The target is an AsnC/Lrp ligand-binding domain protein, annotated as a transcription regulator, from unclassified Theionarchaea. Its site spans two helices and the neighbouring loops and strand, a surface rich in lysines and acidic residues.

Target sequence: MSFVSKCFENVHQILGIKVEPGTEDQIKKELKKAKEVAAVYTSLGEYDIIALLDIEDSKELTDFVVNKVRNLKGVIDTRTTLIKK

Starting antibody Fv: VH: QVQLVQSGAEVKKPGASVKVSCKASGYTFTNFKINWMRQAPGQGLEWMGWINASSGYKTYADKFQGRVTFTLDTSISTAYMELSRLRSDDTAVYYCAREDDDTIAGPFDYWGQGTLVTVSS VL: DVVMTQSPLSLPVTLGQPASISCRSSQSFEDMERELRVHWYLQKPGQSPQLLIYLADERASGVPDRFSGSGSGTDFTLKISRVEAEDVGVYYCMQEARRPYTFGQGTKLEIK

Computed backbone of the complex, before any changes:
């Protein structure tokens, strides 16, 4: 069983991120540095980036999204979908 | 200037408890996590867990689960670590450290000066 | 638990010469896609640890460029291009990829 498989089992949120054109790769690189982020994908839909989050505490989730993700240069908007466990 | 100032050295008997304080200054205390580590004499560092100063949510390393408690007094920007049922092998310098909020990576950027806890019969 | 194994444990170095410290993890971190969450700390004599390198190769604020880090997977290296007297102390690697977070046993760097 790979570590990637374990990360998906513990995923608590899906974060959709809309970004300024041309900032996708840098924002993905930054997101991958965070211990809260289990996986990062480029999306072709409404959002430019999808991040899978492993955050157990709701205040920590709010802090991460508002104070860290939304402060990344190029991030326009975010949407958090909670995964019921 | 970010600073973490810990309480003074303690000498305890086996079976007792110790409570170490970590007073923060120079930043917004409730926006950061505080991690706790210890270092036995002549040995390396050991991570004990962390507490989120904004939510009070805490995680303990399994080794200390059931013996350690992290608490906060946000009115004085202070974190506490209490270790119960002390044994001689709990003799160590105990450190608090802040997770860096200036980067998304969150390494431990500022450490307290350390608190020596000696457990002897 | 992930065991971080440092080598050497004792490192006498002549002033001005290079130094290299190895840290090997018991598990690979590349499968997690969480980049290389290995950090390096220096504990100078009588002091608390201070951050030198984070995420395997990023220098912390104020750290001279003679310090560099590299590595991935299981093998991580800290290098000092020219050792100065102020570099004396114990160097620790730390992994933050899996709980519990764990440190290497330390490498004591001394001037010979």
């Amino acid at each position: 069983m790979s570590f990637v498989s374990k990360c998906f089992e513990n995923v608590h949120q899906i974060l959709g991120i809309k970004v300024e054109p041309g900032t996708e790769d840098q924002i993905k690189k930054e997101l991958k540095k965070a211990k809260e982020v289990a996986a990062v994908y480029t999306s072709l839909g409404e959002y430019d980036i999808i991040a899978l989050l492993d955050i157990e505490d709701s205040k920590e989730l709010t802090d991460f999204v508002v104070n860290k993700v939304r402060n990344l240069k190029g991030v326009i908007d975010t949407r958090t979908t909670l995964i019921k466990k | 200037q970010v600073q973490l100032v810990q309480s003074g050295a303690e000498v305890k008997k086996p079976g007792a408890s110790v409570k170490v304080s970590c007073k923060a200054s120079g930043y917004t205390f409730t926006n950061f996590k505080i991690n706790w580590m210890r270092q036995a004499p002549g040995q390396g560092l050991e991570w004990m867990g962390w507490i989120n100063a904004s939510s009070g949510y805490k995680t303990y390393a399994d080794k200390f689960q059931g013996r350690v408690t992290f608490t906060l007094d946000t009115s004085i920007s202070t974190a506490y670590m209490e270790l119960s049922r002390l044994r001689s092998d709990d003799t160590a310098v105990y450190y608090c450290a802040r997770e860096d909020d200036d980067t998304i990576a969150g390494p431990f950027d500022y450490w307290g000066q350390g608190t020596l806890v000696t457990v002897s019969s | 638990d992930v065991v971080m194994t440092q080598s050497p444990l004792s490192l006498p170095v002549t002033l001005g010469q290079p130094a290299s410290i190895s840290c090997r993890s018991s598990q690979s971190f590349e499968d997690m896609e969480r980049e290389l969450r290995v950090h390096w700390y220096l504990q100078k004599p009588g002091q608390s640890p201070q951050l030198l390198i984070y995420l395997a190769d990023e220098r912390a604020s104020g750290v001279p460029d003679r310090f560099s880090g590299s590595g991935s997977g299981t093998d991580f290296t800290l290098k000092i291009s020219r050792v100065e007297a102020e570099d004396v102390g114990v160097y620790y690697c730390m992994q933050e990829a899996r709980r519990p977070y764990t440190f290497g046993q330390g490498t004591k760097l001394e001037i010979k």

All structures here come from modelling, and the effects on binding are computed from them, not measured. Numbering is sequential along each chain. Binder residues are marked VH or VL, and unmarked residues belong to the target.

Trial 1 is VH D101N + VL E35I. VH Asp101 forms a salt bridge with Lys68 but lies near Asp63, while VL Glu35 has no lasting contact. The pair is expected to weaken the complex. Modelling finds no reliable placement for the variant, so the cost of neutralising either acid is unclear.

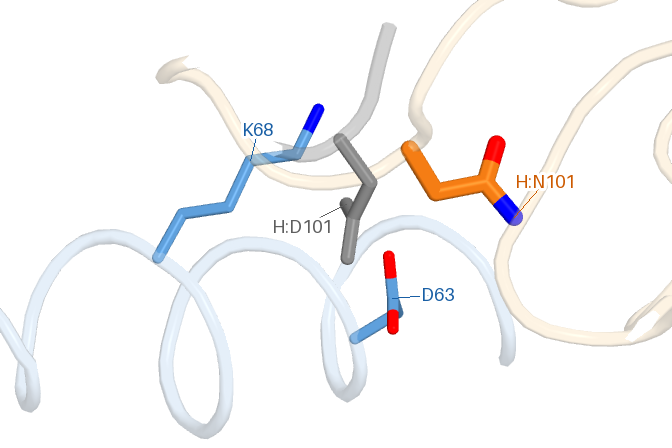
VH D101N is overlaid on the earlier pose near Asp63 and Lys68, with the old side chain gray, the new one orange and target residues blue. Throughout, dashed lines are the polar contacts of just the one model drawn; the discussion ignores those that don't recur across predictions.

Trial 2, VH K33I + VH S55K, replaces a CDR-H1 lysine paired with Glu60 and a CDR-H2 serine that hydrogen-bonds to Asp57 and rests against Lys59. With these in place, the modelled binder appears to underperform the current lead, still the starting design. Its position is uncertain, but a lost salt bridge and repulsion from Lys59 are plausible causes.

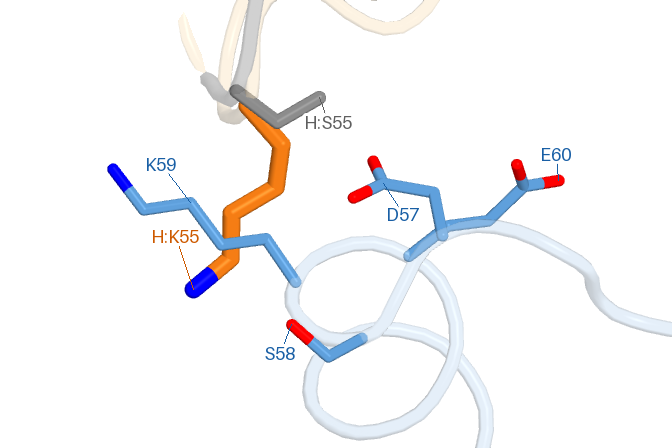
VH S55K is overlaid on the earlier pose beside Asp57, Lys59 and Glu60.

Trial 3, VL S28W + VL L55F, enlarges a serine that grazes Phe3 and a CDR-L2 leucine lying against Lys33. Owing to these swaps, the predicted complex weakens. The rings may be too bulky, though there are no dependable contacts to confirm it.

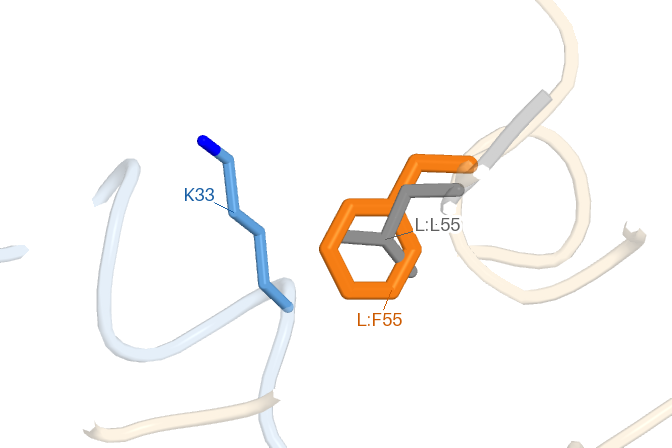
VL L55F is shown beside Lys33.

Trial 4 is VH E99D + VL R34Y. VH Glu99 pairs with Lys35, while VL Arg34 pairs with Asp54 and hydrogen-bonds to the backbone of Lys35 and Val37. Swap these in and the design ends up a weaker predicted binder, with no settled pose. The shorter acid may not reach Lys35, and tyrosine probably cannot reproduce arginine's hydrogen bonding.

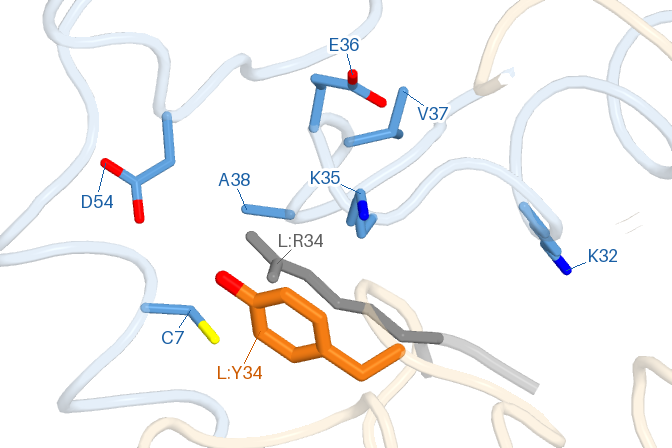
VL R34Y is overlaid on the earlier pose near Lys35, Val37 and Asp54.

Trial 5, VH S55F + VL R34Q, revisits the serine bonded to Asp57 and the arginine holding the target's backbone. Carrying both swaps, the binder is impaired in predicted binding relative to the current lead. No clear arrangement emerges, but losing the hydroxyl and guanidinium groups could cost polar contacts on both chains.

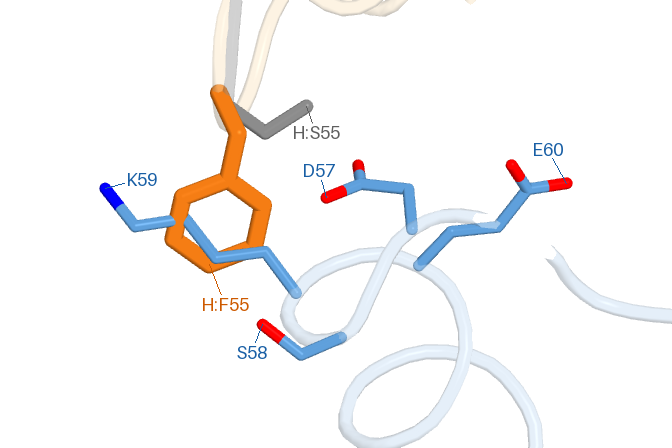
VH S55F is overlaid on the earlier pose near Asp57, Lys59 and Glu60.

Trial 6, VL D31I + VL E35N, changes a CDR-L1 aspartate resting on Phe3 and a glutamate with no regular partner. The swaps are expected to weaken the complex. The variant cannot be placed reliably, and the contacts offer no explanation.

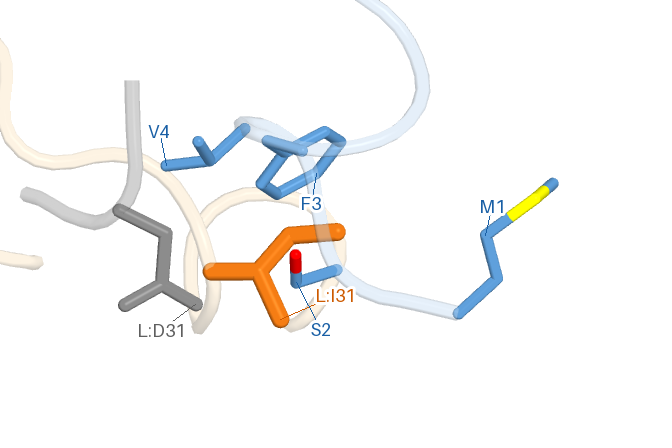
VL D31I is overlaid on the earlier pose beside Met1 through Val4.

Trial 7 is VH N31K + VH Y57R. VH Asn31 makes no consistent contact, whereas VH Tyr57 lies against Glu56 and Asp57 and hydrogen-bonds to the former. With both in place, the binder is predicted to underperform the current lead. Its pose is unresolved, but the ring's fit may matter more than a charge complementary to these acids.

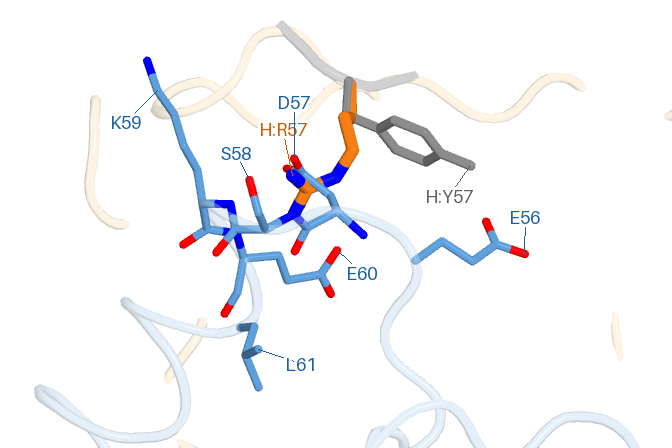
VH Y57R is overlaid on the earlier pose near Glu56, Asp57 and Glu60.

Trial 8, VH E99M + VL R37Y, alters the surroundings of Lys35. VH Glu99 pairs with that lysine, and VL Arg37 leans on it despite their like charges while bonding to the Lys33 backbone. With these swaps, the computed complex weakens. No trustworthy pose results, possibly because the salt bridge and backbone bond both help position this loop.

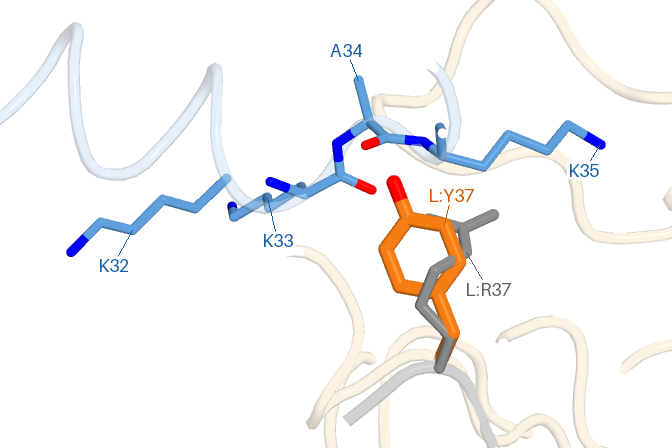
VL R37Y is overlaid on the earlier pose beside Lys32 through Lys35.

Trial 9 is VH I104F + VL E33D. In CDR-H3, VH Ile104 sits between the helices against Lys33, Ala34, Phe64 and Lys68, while VL Glu33 only brushes Lys32 and Ala39. Swap these in and the design ends up a stronger predicted binder, becoming the current lead.

The phenylalanine keeps the isoleucine's contacts and also reaches Glu30, Leu31, Val69 and Leu72. VL Asp33 forms a salt bridge with Lys32. Elsewhere, VH Asn52 and VH Ser54 gain hydrogen bonds to Asp63, while VH Tyr57 loses its bond to Glu56. Better filling of a largely hydrophobic pocket and the new charge pair could each contribute.

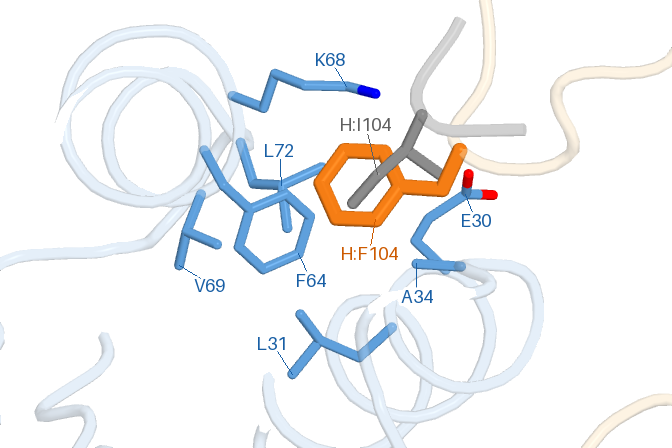
VH I104F is shown among Glu30, Leu31, Ala34, Phe64, Lys68, Val69 and Leu72.

Trial 10 is VH N52Y + VH D101S. VH Asn52 hydrogen-bonds to Glu60 and Asp63, and VH Asp101 still pairs with Lys68. Carrying these swaps, the binder is improved in predicted binding and becomes the current lead.

The tyrosine lies against Glu60 and keeps the Asp63 bond, while the serine only skims Lys68. CDR-H2 trades some Glu60 contacts for hydrogen bonds from VH Ser54 to Lys59, VH Ser55 to Asp57 and VH Tyr57 to Glu56. This rearranged network may explain the gain, and the Lys68 salt bridge appears dispensable here.

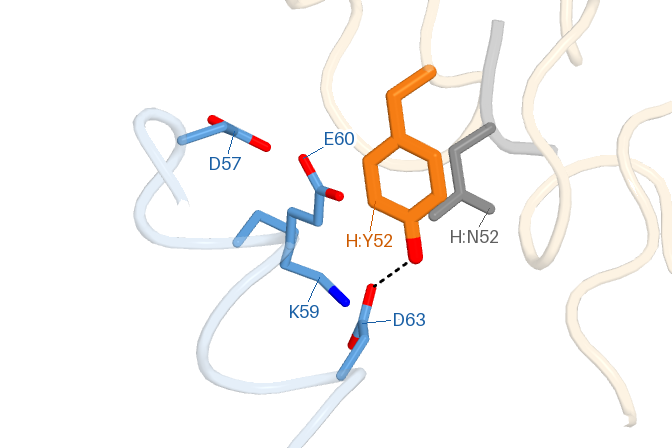
VH N52Y is shown with Asp57, Lys59, Glu60 and Asp63.

Trial 11, VH G106S + VL D31N, changes a glycine in faint contact with Lys35 and an aspartate now just grazing Phe3 and Cys7. The pair is expected to strengthen the complex, and both swaps join the current lead. The serine lightly touches Lys68, the asparagine has no stable partner, and VH Phe104 loses its contact with Lys33. These changes do not explain the gain.

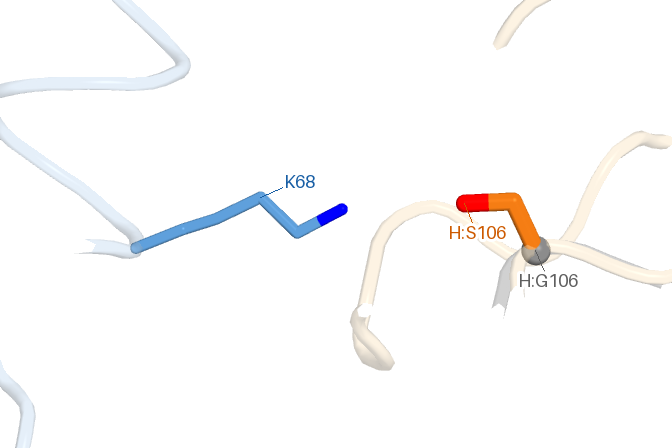
VH G106S is shown near Lys68.

Trial 12, VH S54D + VH A105P, replaces the serine bonded to Lys59 and an alanine that brushes Lys33. With these in place, the modelled binder appears to fall far short of the current lead. The aspartate forms a salt bridge with Lys59 but sits near Asp63, and the backbone hydrogen bond between VH Thr103 and Lys68 disappears. Charge repulsion, a proline-constrained CDR-H3, or both may outweigh the new bridge.

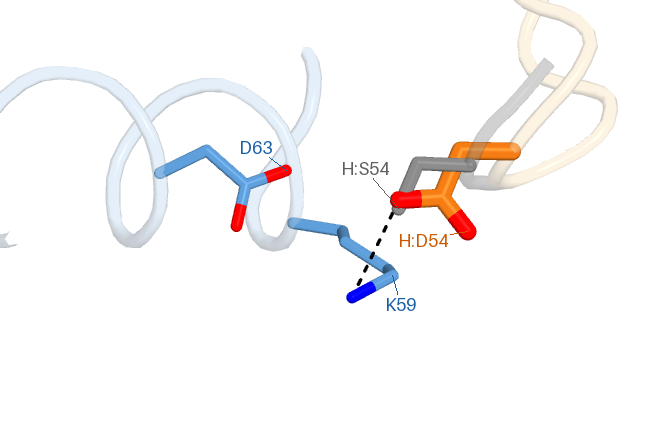
VH S54D is shown with Lys59 and Asp63.

Trial 13, VH A105P + VL R34G, changes the same alanine and the arginine that now rests on Lys32 and Ala38 and bonds to the Val37 backbone. Owing to the pair, the predicted complex weakens sharply. No credible placement is found. Glycine removes a well-connected side chain, and proline may add strain.

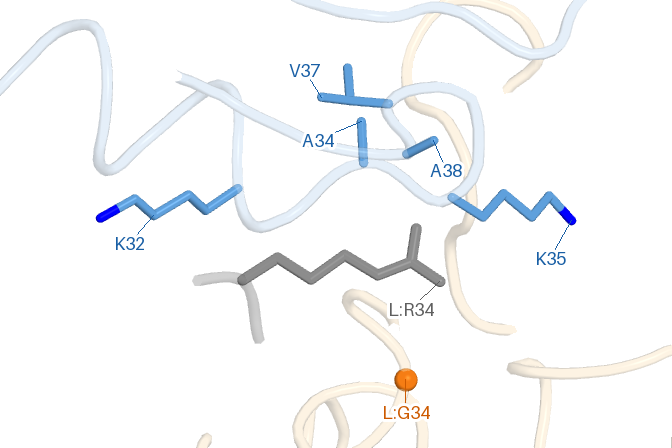
VL R34G is overlaid on the earlier pose near Lys32, Val37 and Ala38.

Trial 14, VH Y52E + VH F104I, replaces the tyrosine touching Lys59, Glu60 and Asp63 and the phenylalanine between the helices. Swap these in and the design ends up a far weaker predicted binder than the current lead, with an undetermined pose. Glutamate probably repels the nearby acids, and isoleucine likely underfills the pocket, but their shares cannot be separated.

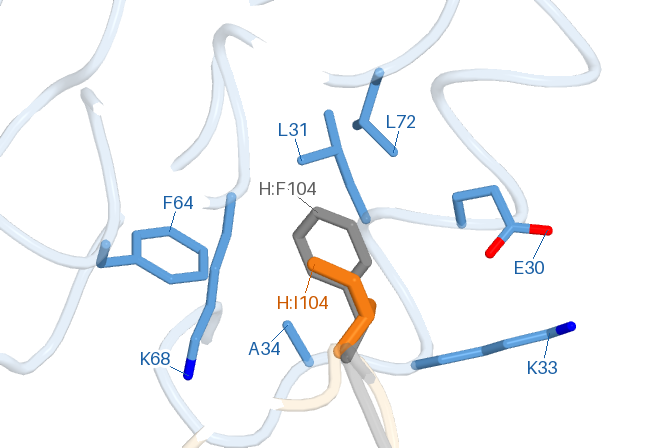
VH F104I is shown among Glu30, Ala34, Phe64, Lys68 and Leu72.

Trial 15 is VH A105P + VL E35D. The alanine grazes Lys33, while VL Glu35 now lies against Lys32 and Lys33 and shares a backbone hydrogen bond with Lys32. Carrying both swaps, the binder is greatly impaired in predicted binding. The aspartate makes no lasting contact, and the proline still only grazes Lys33. VL Asp33 loses its salt bridge, VH Phe104 leaves Val69, and VH Thr103 again loses its Lys68 bond, although VL Arg34 regains Asp54. Proline's recurrence in large losses casts suspicion on it, but it is never tested alone.

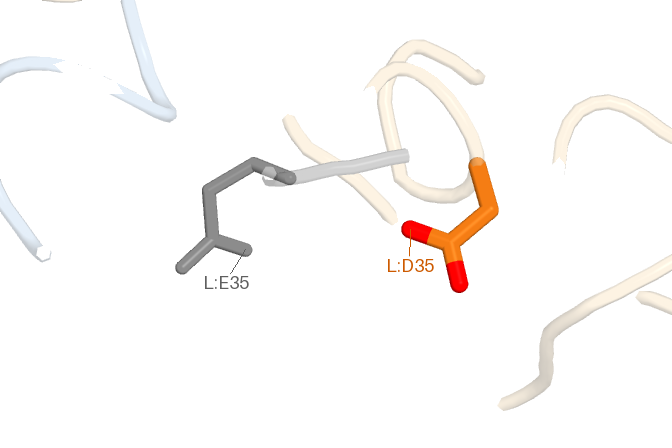
VL E35D is shown with the old binder overlaid on the new pose and no target residue close enough to draw.

Trial 16, VL D33N + VL E35P, changes the aspartate paired with Lys32 and the glutamate lying against Lys32 and Lys33. The swaps are expected to leave the complex about unchanged, so the current lead stays. The Lys32 salt bridge goes, as does one between VL Arg99 and Glu56. However, proline preserves the packing, and VL Arg34 gains bonds to the backbone of Lys32, Ala34 and Ala38, which may compensate.

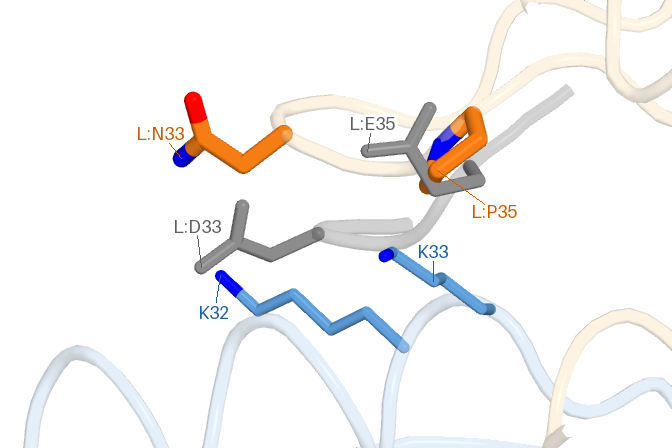
VL D33N + VL E35P is shown beside Lys32 and Lys33.

The best design comes from trial 11 and is predicted to bind far better than the start, with a confidently modelled interface. It carries VH N52Y + D101S + I104F + G106S and VL D31N + E33D.

Final sequence: VH: QVQLVQSGAEVKKPGASVKVSCKASGYTFTNFKINWMRQAPGQGLEWMGWIYASSGYKTYADKFQGRVTFTLDTSISTAYMELSRLRSDDTAVYYCAREDSDTFASPFDYWGQGTLVTVSS VL: DVVMTQSPLSLPVTLGQPASISCRSSQSFENMDRELRVHWYLQKPGQSPQLLIYLADERASGVPDRFSGSGSGTDFTLKISRVEAEDVGVYYCMQEARRPYTFGQGTKLEIK

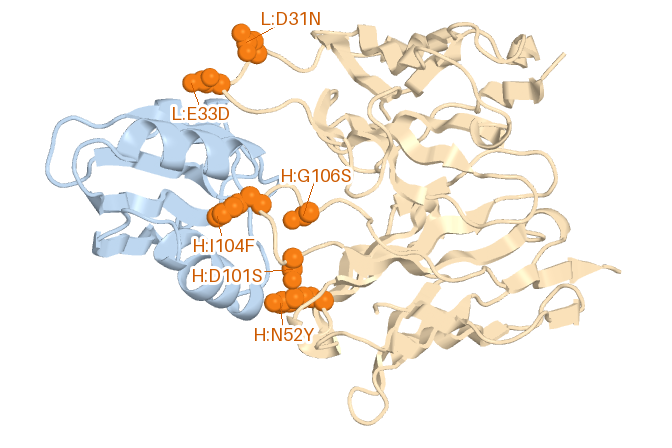
The whole final complex shows the target in pale blue, the binder in pale orange and side chains changed from the start as orange spheres.

The predictions favor an aromatic anchor surrounded by well-matched polar contacts, though paired swaps leave each position's role an inference. Phenylalanine at VH 104 suits the pocket lined by Ala34, Phe64, Val69 and Leu72. Along Glu56 to Asp63, the preferred side chains are neutral hydrogen bonders, tyrosines at VH 52 and 57 and serines at VH 54 and 55, with VH Lys33 countering Glu60. Around Lys35, the favored design keeps the acids VH Glu99 and VL Glu96, while VL Arg34 and VL Arg37 hold the target's backbone and VL Leu55 meets Lys33. The salt bridges from VH 101 and VL 33 look negotiable, and packing seems to matter more than charge at VL 35. The predictions argue against acids at VH 52 or 54, bulk at VH 55, proline at VH 105, and replacing VH Glu99 or either backbone-binding arginine.